The starting design is a nanobody modelled against an IreB family regulatory phosphoprotein from Eubacteriales, and it sits on a mostly helical face of that target. Every structure and every change in binding here comes from computation on predicted interfaces, and none is measured.

Target: MKQQERFFRRRMREIVSAIRAVGLDPYSQLAGYLRTGDDAYITQYENARIKIRFLDRDDVFQFLQEHLRQEKLDAPSVPEGNSNQSSM

Starting nanobody: QVQLQESGGGLVQAGESLRLSCAASGGTFIINAMGWFRQAPGKEREFVASIVVSSGNTYAMDFVKGRFTISRDNSKNTLYLQMNSLKPEDTAVYYCAAQARDLSSGSGEWDVYWGQGTQVTVSS

Predicted structure:
């Protein structure tokens, strides 16, 4: 296990936290950044815009893909009221 | 502690070229990525180009594509920015930055280190 993987995850968590702190969805902002190459999608708060520039975009893309996979597994697949489905 | 020293800035005419250099020194360190940023008077600092050491991947903003080339010396720890076809809009202080781990400072944490900047002025 490379120390770079641990470092990458820590730095990504910092960036995600900074985006969330300014009221934006981190995964949509990261997707915009990857699609366009434009770091205006990434907040300057806590130097997140600078931090993202030193990460390999391939690694950021893999991070985003893994998040989307987890959301797909965790997402409710039923209509409104899903939290009460088991009691109904 | 890691120190970055820029050089190669100056005053040139539009259409001319400059090559910026950035030497990293100061103790024992490992560099993961390096890059160039610039700041014109009254504007925010902006990203220009970067290179990730482990992959060799480079990234550059559209406004410099085809004109600026980022590279790293095979003798290591020296970053370059070849700036061709310079325009007055490229006038700025250019900063070298490195994501590095300073093994001599104790924590072993990765951080971003900055040079002091070098002035590039392009007259029309």
């Amino acid at each position: 296990m490379k120390q770079q993987e641990r470092f990458f995850r820590r730095r990504m968590r910092e960036i995600v936290s900074a985006i969330r702190a300014v009221g934006l969805d981190p995964y949509s902002q990261l997707a915009g950044y990857l699609r366009t190459g434009d770091d205006a999608y990434i907040t300057q708060y806590e130097n997140a815009r600078i931090k993202i520039r030193f990460l390999d975009r391939d690694d950021v893309f893999q991070f985003l893909q893994e998040h989307l996979r987890q959301e797909k597994l965790d997402a409710p697949s039923v209509p409104e009221g899903n939290s009460n489905q088991s009691s109904m | 502690q890691v120190q970055l020293q820029e050089s190669g800035g100056g005053l040139v005419q539009a259409g001319e070229s400059l090559r910026l250099s950035c030497a990293a020194s100061g103790g024992t360190f490992i560099i993961n990525a390096m890059g160039w940023f610039r700041q014109a008077p009254g504007k925010e600092r902006e990203f220009v180009a970067s290179i990730v050491v482990s992959s060799g991947n480079t990234y550059a903003m559209d406004f410099v594509k085809g004109r600026f080339t980022i590279s790293r010396d095979n003798s290591k720890n020296t970053l370059y920015l070849q700036m061709n076809s310079l325009k007055p809009e490229d006038t700025a202080v250019y900063y070298c930055a490195a994501q590095a781990r300073d093994l001599s400072s104790g924590s072993g944490e990765w951080d971003v280190y900055w040079g002091q900047g070098t002035q590039v002025t392009v007259s029309s």

Numbering runs sequentially along each chain, without an antibody scheme, and residues belong to the nanobody unless marked as the target's. A33 (CDR1), F37 (framework), and A97, Q99 and V112 (CDR3) surround target F54. CDR2 meets target D56 and R57, while CDR3 reaches target F7, R10 and R11. Framework F47 and W114 rest on target R53 and I50, respectively.

Problem: Y59 in CDR2 hydrogen-bonds to target D56 and to the backbone of target R57, and also lies against that arginine. What does Y59→K do?

Solution: The variant is predicted to bind far more weakly, and no reliable pose emerges. Lysine probably cannot replace the ring's packing, and it brings positive charge toward an arginine.

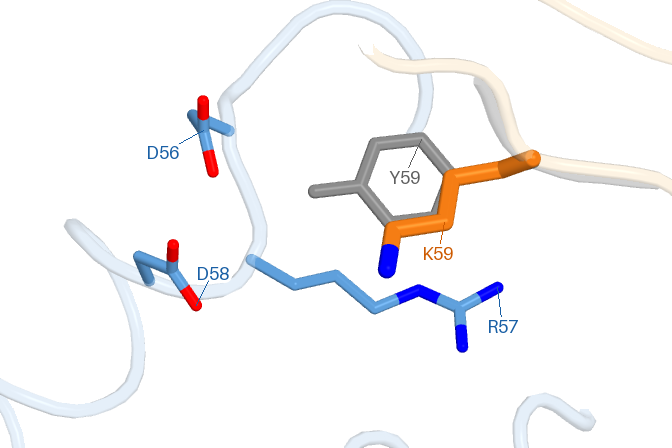
Y59→K laid onto the earlier pose near target D56, R57 and D58, with the old side chain gray, the new one orange and target residues blue. Here and below, any dashes link polar atoms that lie close in one sampled model; the text counts only contacts that most of the models share.

Problem: V52 in CDR2 touches target D56, and Q99 lies against target F7 and F54. How does V52→F/Q99→D fare?

Solution: Predicted binding is improved, making this the running best. F52 spreads across target F54, L55 and D56, while D99 keeps the old packing and adds a salt bridge to target R11. Either the broader surface or the charge pairing could be responsible.

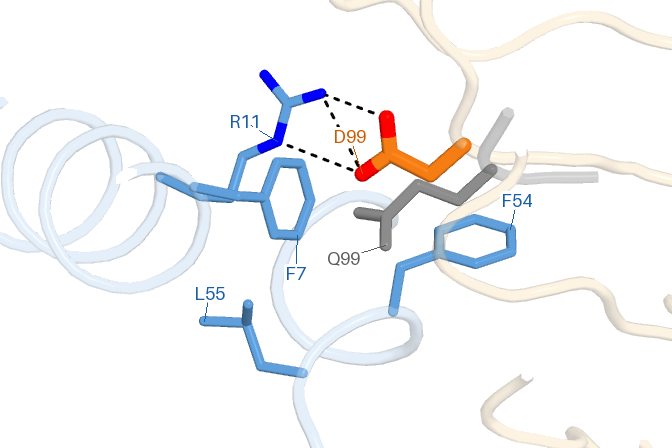
Q99→D with target F7, R11, F54 and L55.

Problem: F52 now covers target F54 through D56, and D99 pairs with target R11. What follows from F52→Y/D99→R?

Solution: The pair is expected to hurt badly, and the model finds no convincing pose. R99 would plausibly repel target R11, though the added hydroxyl at 52 may also matter.

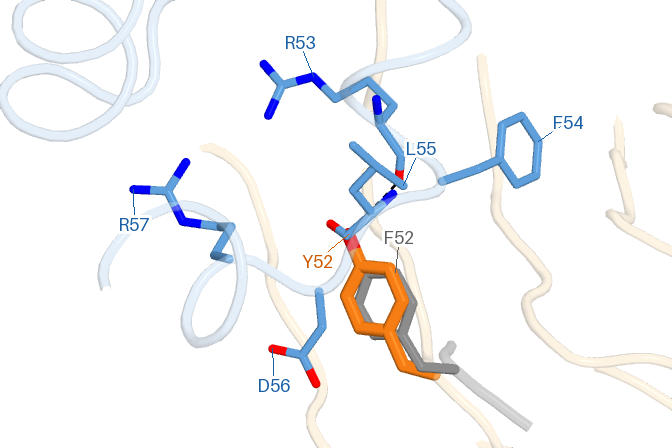
F52→Y with target R53 through R57.

Problem: S55 in CDR2 grazes target D56, and W110 in CDR3 rests on target F7. What about S55→R/W110→F?

Solution: Predicted binding is essentially unchanged, so the running best stands. R55 forms salt bridges with target D56 and D59, and F110 still meets target F7. Exposed salt bridges may gain little over contact with water.

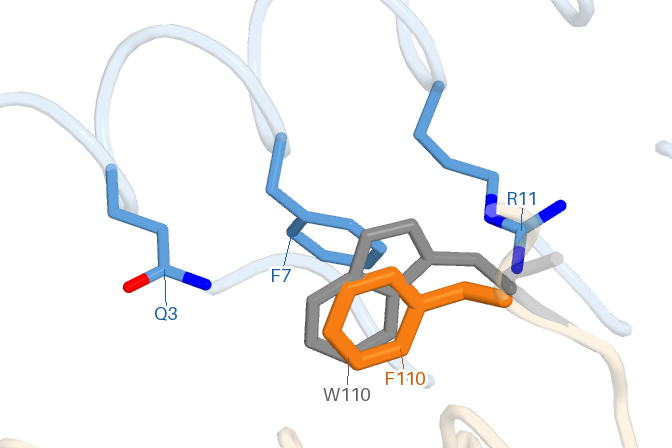
W110→F with target Q3, F7 and R11.

Problem: In the running best, Y59 packs against target R57 and hydrogen-bonds to it. What does Y59→K do in this setting?

Solution: Predicted binding is sharply reduced. K59 makes no lasting contact, and neighbouring N57 loses its hydrogen bond to target D56. Tyrosine appears to steady this edge of the interface.

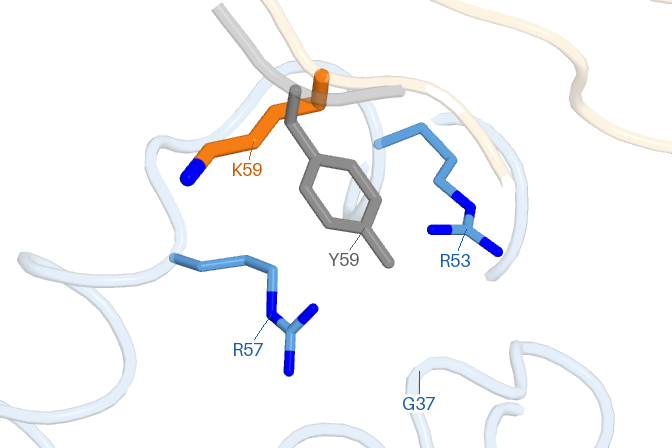
Y59→K with target G37, R53 and R57.

Problem: A97 sits at the base of CDR3, just brushing target F54. What is the effect of A97→D?

Solution: The swap is predicted to be strongly deleterious, leaving no dependable pose. Burying a carboxylate beside a phenyl ring is likely costly.

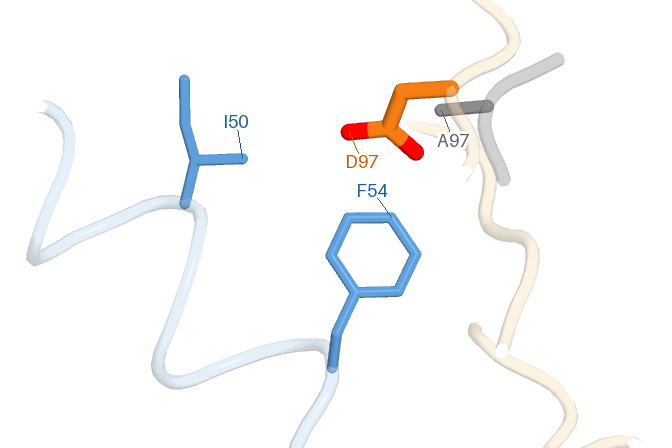
A97→D with target I50 and F54.

Problem: A33 contacts target F54, and W110 contacts target F7. How does A33→L/W110→F compare?

Solution: This variant is predicted to bind much more weakly and has no trustworthy pose. Since F110 was tolerated in another pairing, leucine crowding target F54 is the likelier cause.

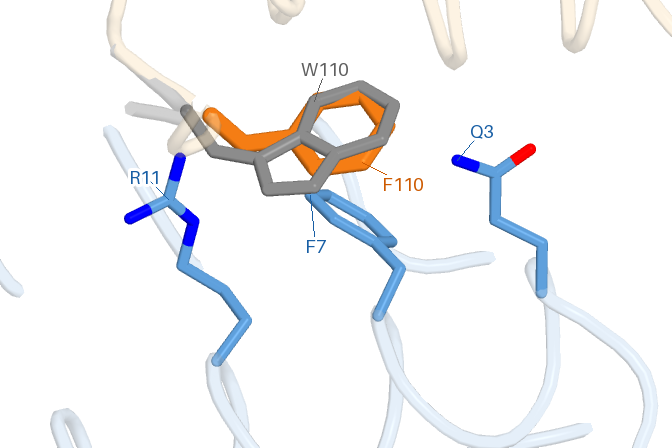
W110→F laid onto the earlier pose near target Q3, F7 and R11.

Problem: G106 and G108 in CDR3 have no lasting contact with the target. What comes of G106→S/G108→P?

Solution: The swaps are expected to help, and both join the running best. Neither new residue engages the target, although A97 now packs against target F54. Replacing flexible glycines may hold the loop nearer its bound shape.

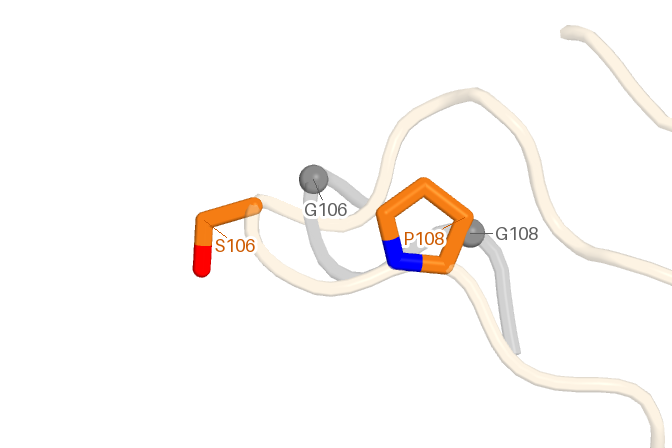
G106→S/G108→P, with no target residue close enough to be drawn.

Problem: N32 in CDR1 touches target F7 and hydrogen-bonds to the backbone of target F54. What does N32→P bring?

Solution: It is predicted to be beneficial and is carried forward. P32 gives up the hydrogen bond but stays on target F7. Elsewhere, S50 gains a hydrogen bond to the backbone of target R53, S55 to target D56, and the W110 backbone to target R11. A stiffer CDR1 may seat the whole nanobody better.

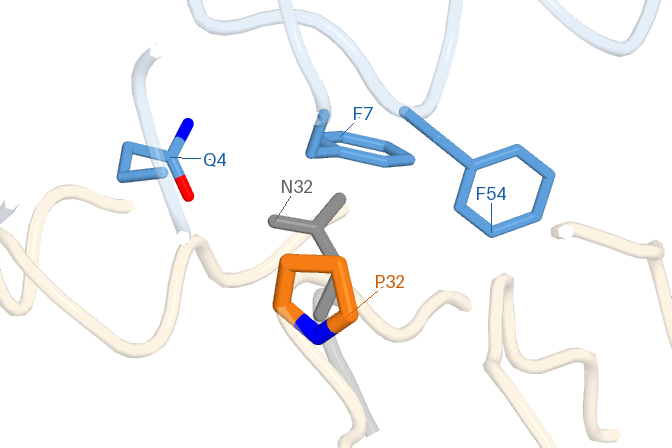
N32→P with target Q4, F7 and F54.

Problem: F52 spans target F54, L55 and D56, while E109 in CDR3 only skims target R10. What happens with F52→R/E109→M?

Solution: Predicted binding is greatly reduced. R52 retains target L55 and D56 but loses target F54, and M109 makes no stable contact. A charge beside the hydrophobic patch may be the trouble, although the swaps cannot be separated.

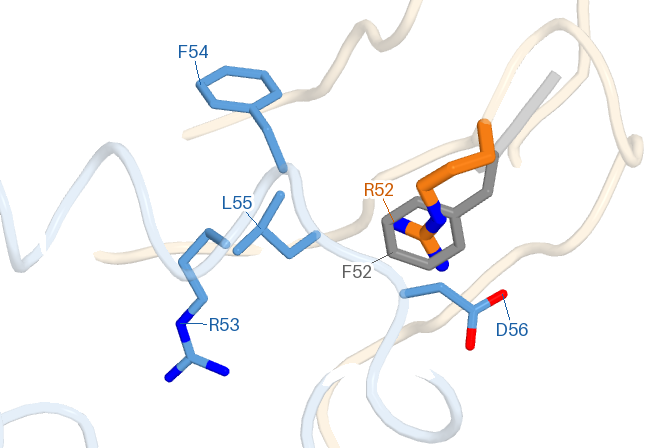
F52→R with target R53, F54, L55 and D56.

Problem: A33 lies against target F54, and S55 hydrogen-bonds to target D56. How does A33→R/S55→R perform?

Solution: It is expected to hurt severely, with no credible pose. R55 was tolerated earlier, so suspicion falls on the long, charged side chain at 33.

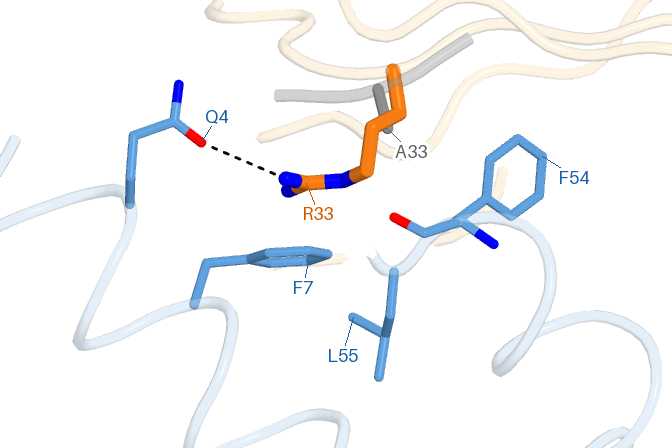
A33→R with target Q4, F7, F54 and L55.

Problem: F52 rests on target F54 through D56, and D111 in CDR3 lightly touches target R11. What does F52→N/D111→K do?

Solution: The pair is predicted to be neutral and is not kept. N52 only grazes target Q4 and D56, K111 stays marginal at target R11, and the P32 backbone gains a hydrogen bond to target Q4. The contacts do not clearly explain why losing the ring costs so little.

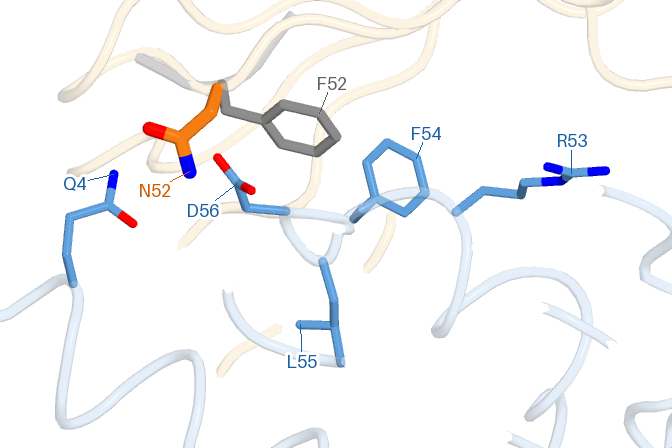
F52→N with target Q4 and R53 through D56.

Problem: A33 meets target F54, and V112 meets both target I50 and F54. What results from A33→V/V112→P?

Solution: The variant is predicted to bind more weakly. Both new residues touch target F54, but the pose shifts, P112 and F37 miss target I50, and P32 leaves target F7. Extra bulk at 33 or a constrained backbone at 112 could be displacing the nanobody.

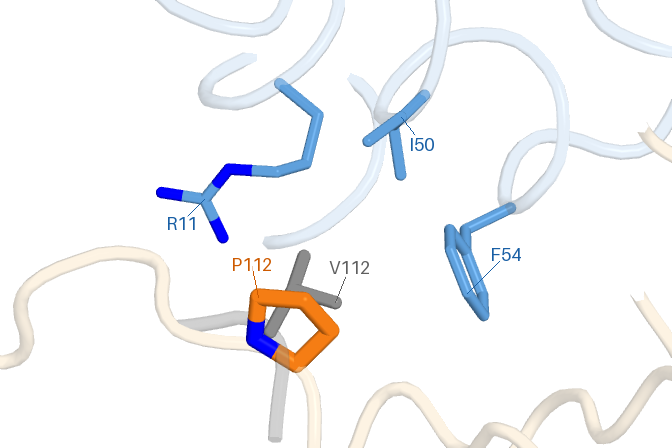
V112→P with target R11, I50 and F54.

Problem: F52 covers target F54 through D56, and Y59 holds target R57. How does F52→P/Y59→K turn out?

Solution: Predicted binding is reduced. P52 keeps the same partners, whereas K59 leaves target R57 and scarcely reaches target D56. Given its earlier results, K59 probably accounts for the loss.

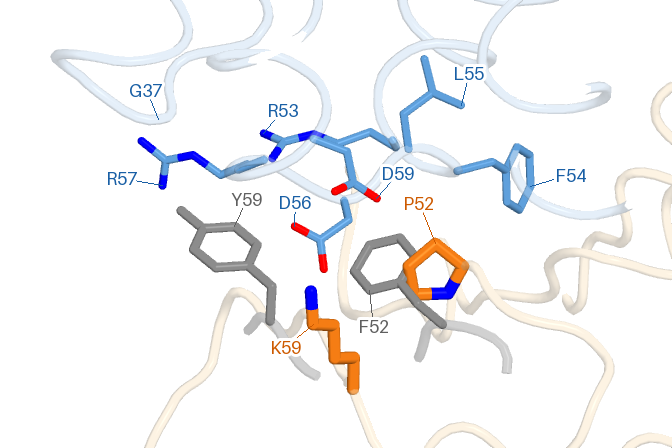
F52→P/Y59→K with target G37, R53 through R57, and D59.

Problem: W110 packs against target F7 and R10, and its backbone hydrogen-bonds to target R11. What does W110→Y change?

Solution: Predicted binding stays about the same, and W110 remains. Y110 loses target R10 but preserves the other contacts, suggesting that a smaller aromatic ring suffices.

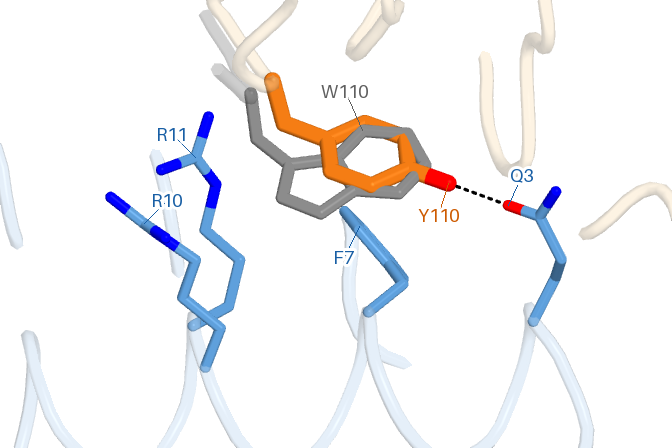
W110→Y with target Q3, F7, R10 and R11.

Problem: F52 contacts target F54, L55 and the acidic D56. What is the effect of F52→K alone?

Solution: It is predicted to be highly deleterious. K52 hardly reaches target D56, and S55 loses its hydrogen bond there. Since uncharged N52 was tolerated in a pair, positive charge seems a likelier cause than the missing ring.

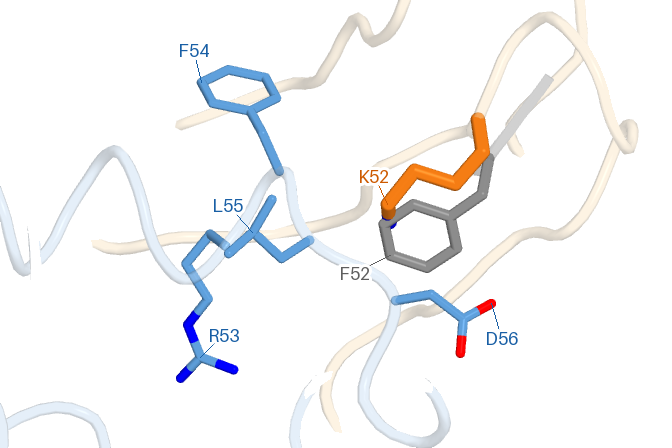
F52→K with target R53, F54, L55 and D56.

Problem: R101 in CDR3 sits near the like-charged target R6, and V112 packs against target I50 and F54. What does R101→Y/V112→G do?

Solution: Together they are expected to hurt greatly. Y101 packs against and hydrogen-bonds with target F7 and R11, but G112 loses its contacts, and F37 leaves target I50 and R53. A gap in the hydrophobic centre probably outweighs the gains at the rim.

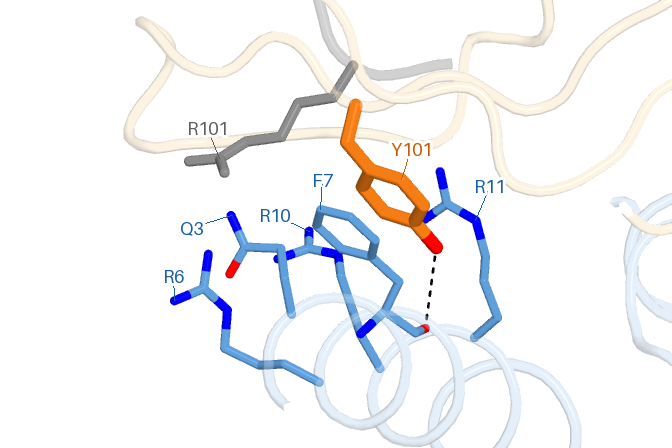
R101→Y with target Q3, R6, F7, R10 and R11.

The best design overall carries N32→P/V52→F/Q99→D/G106→S/G108→P. It is predicted to bind far more tightly than the start, with a confidently modelled interface.

Final nanobody: QVQLQESGGGLVQAGESLRLSCAASGGTFIIPAMGWFRQAPGKEREFVASIFVSSGNTYAMDFVKGRFTISRDNSKNTLYLQMNSLKPEDTAVYYCAADARDLSSSSPEWDVYWGQGTQVTVSS

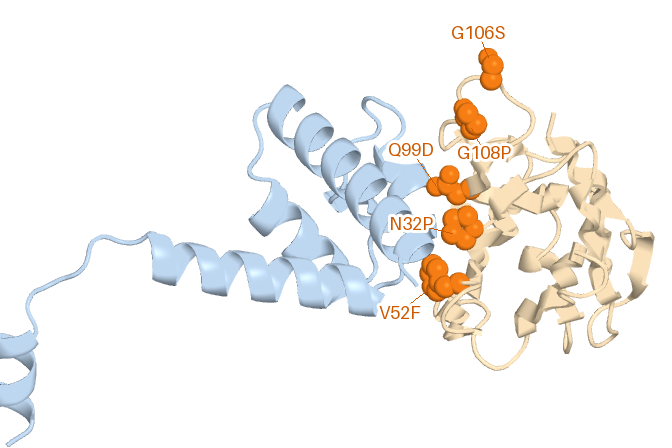
The whole final complex, with the target pale blue, the nanobody pale orange and side chains that differ from the start as orange spheres.

Against this target, the predictions favor a close, largely nonpolar fit around target F54 and I50: small alanines at 33 and 97, valine at 112, and framework F37 and W114. Target F7 is met by P32, D99 and an aromatic residue at 110, where some variation is tolerated. At the rim, the favored design pairs D99 with target R11, Y59 with target R57, and S55 and N57 with target D56. Position 52 suits an uncharged side chain, with phenylalanine the one retained. Less flexible loops also appear useful, through P32 and the S106/P108 pair.

The predictions argue against lysine at 52 or 59 and aspartate at 97. On evidence from paired swaps only, they also disfavor arginine at 52 or 99, larger residues at 33, and glycine or proline at 112.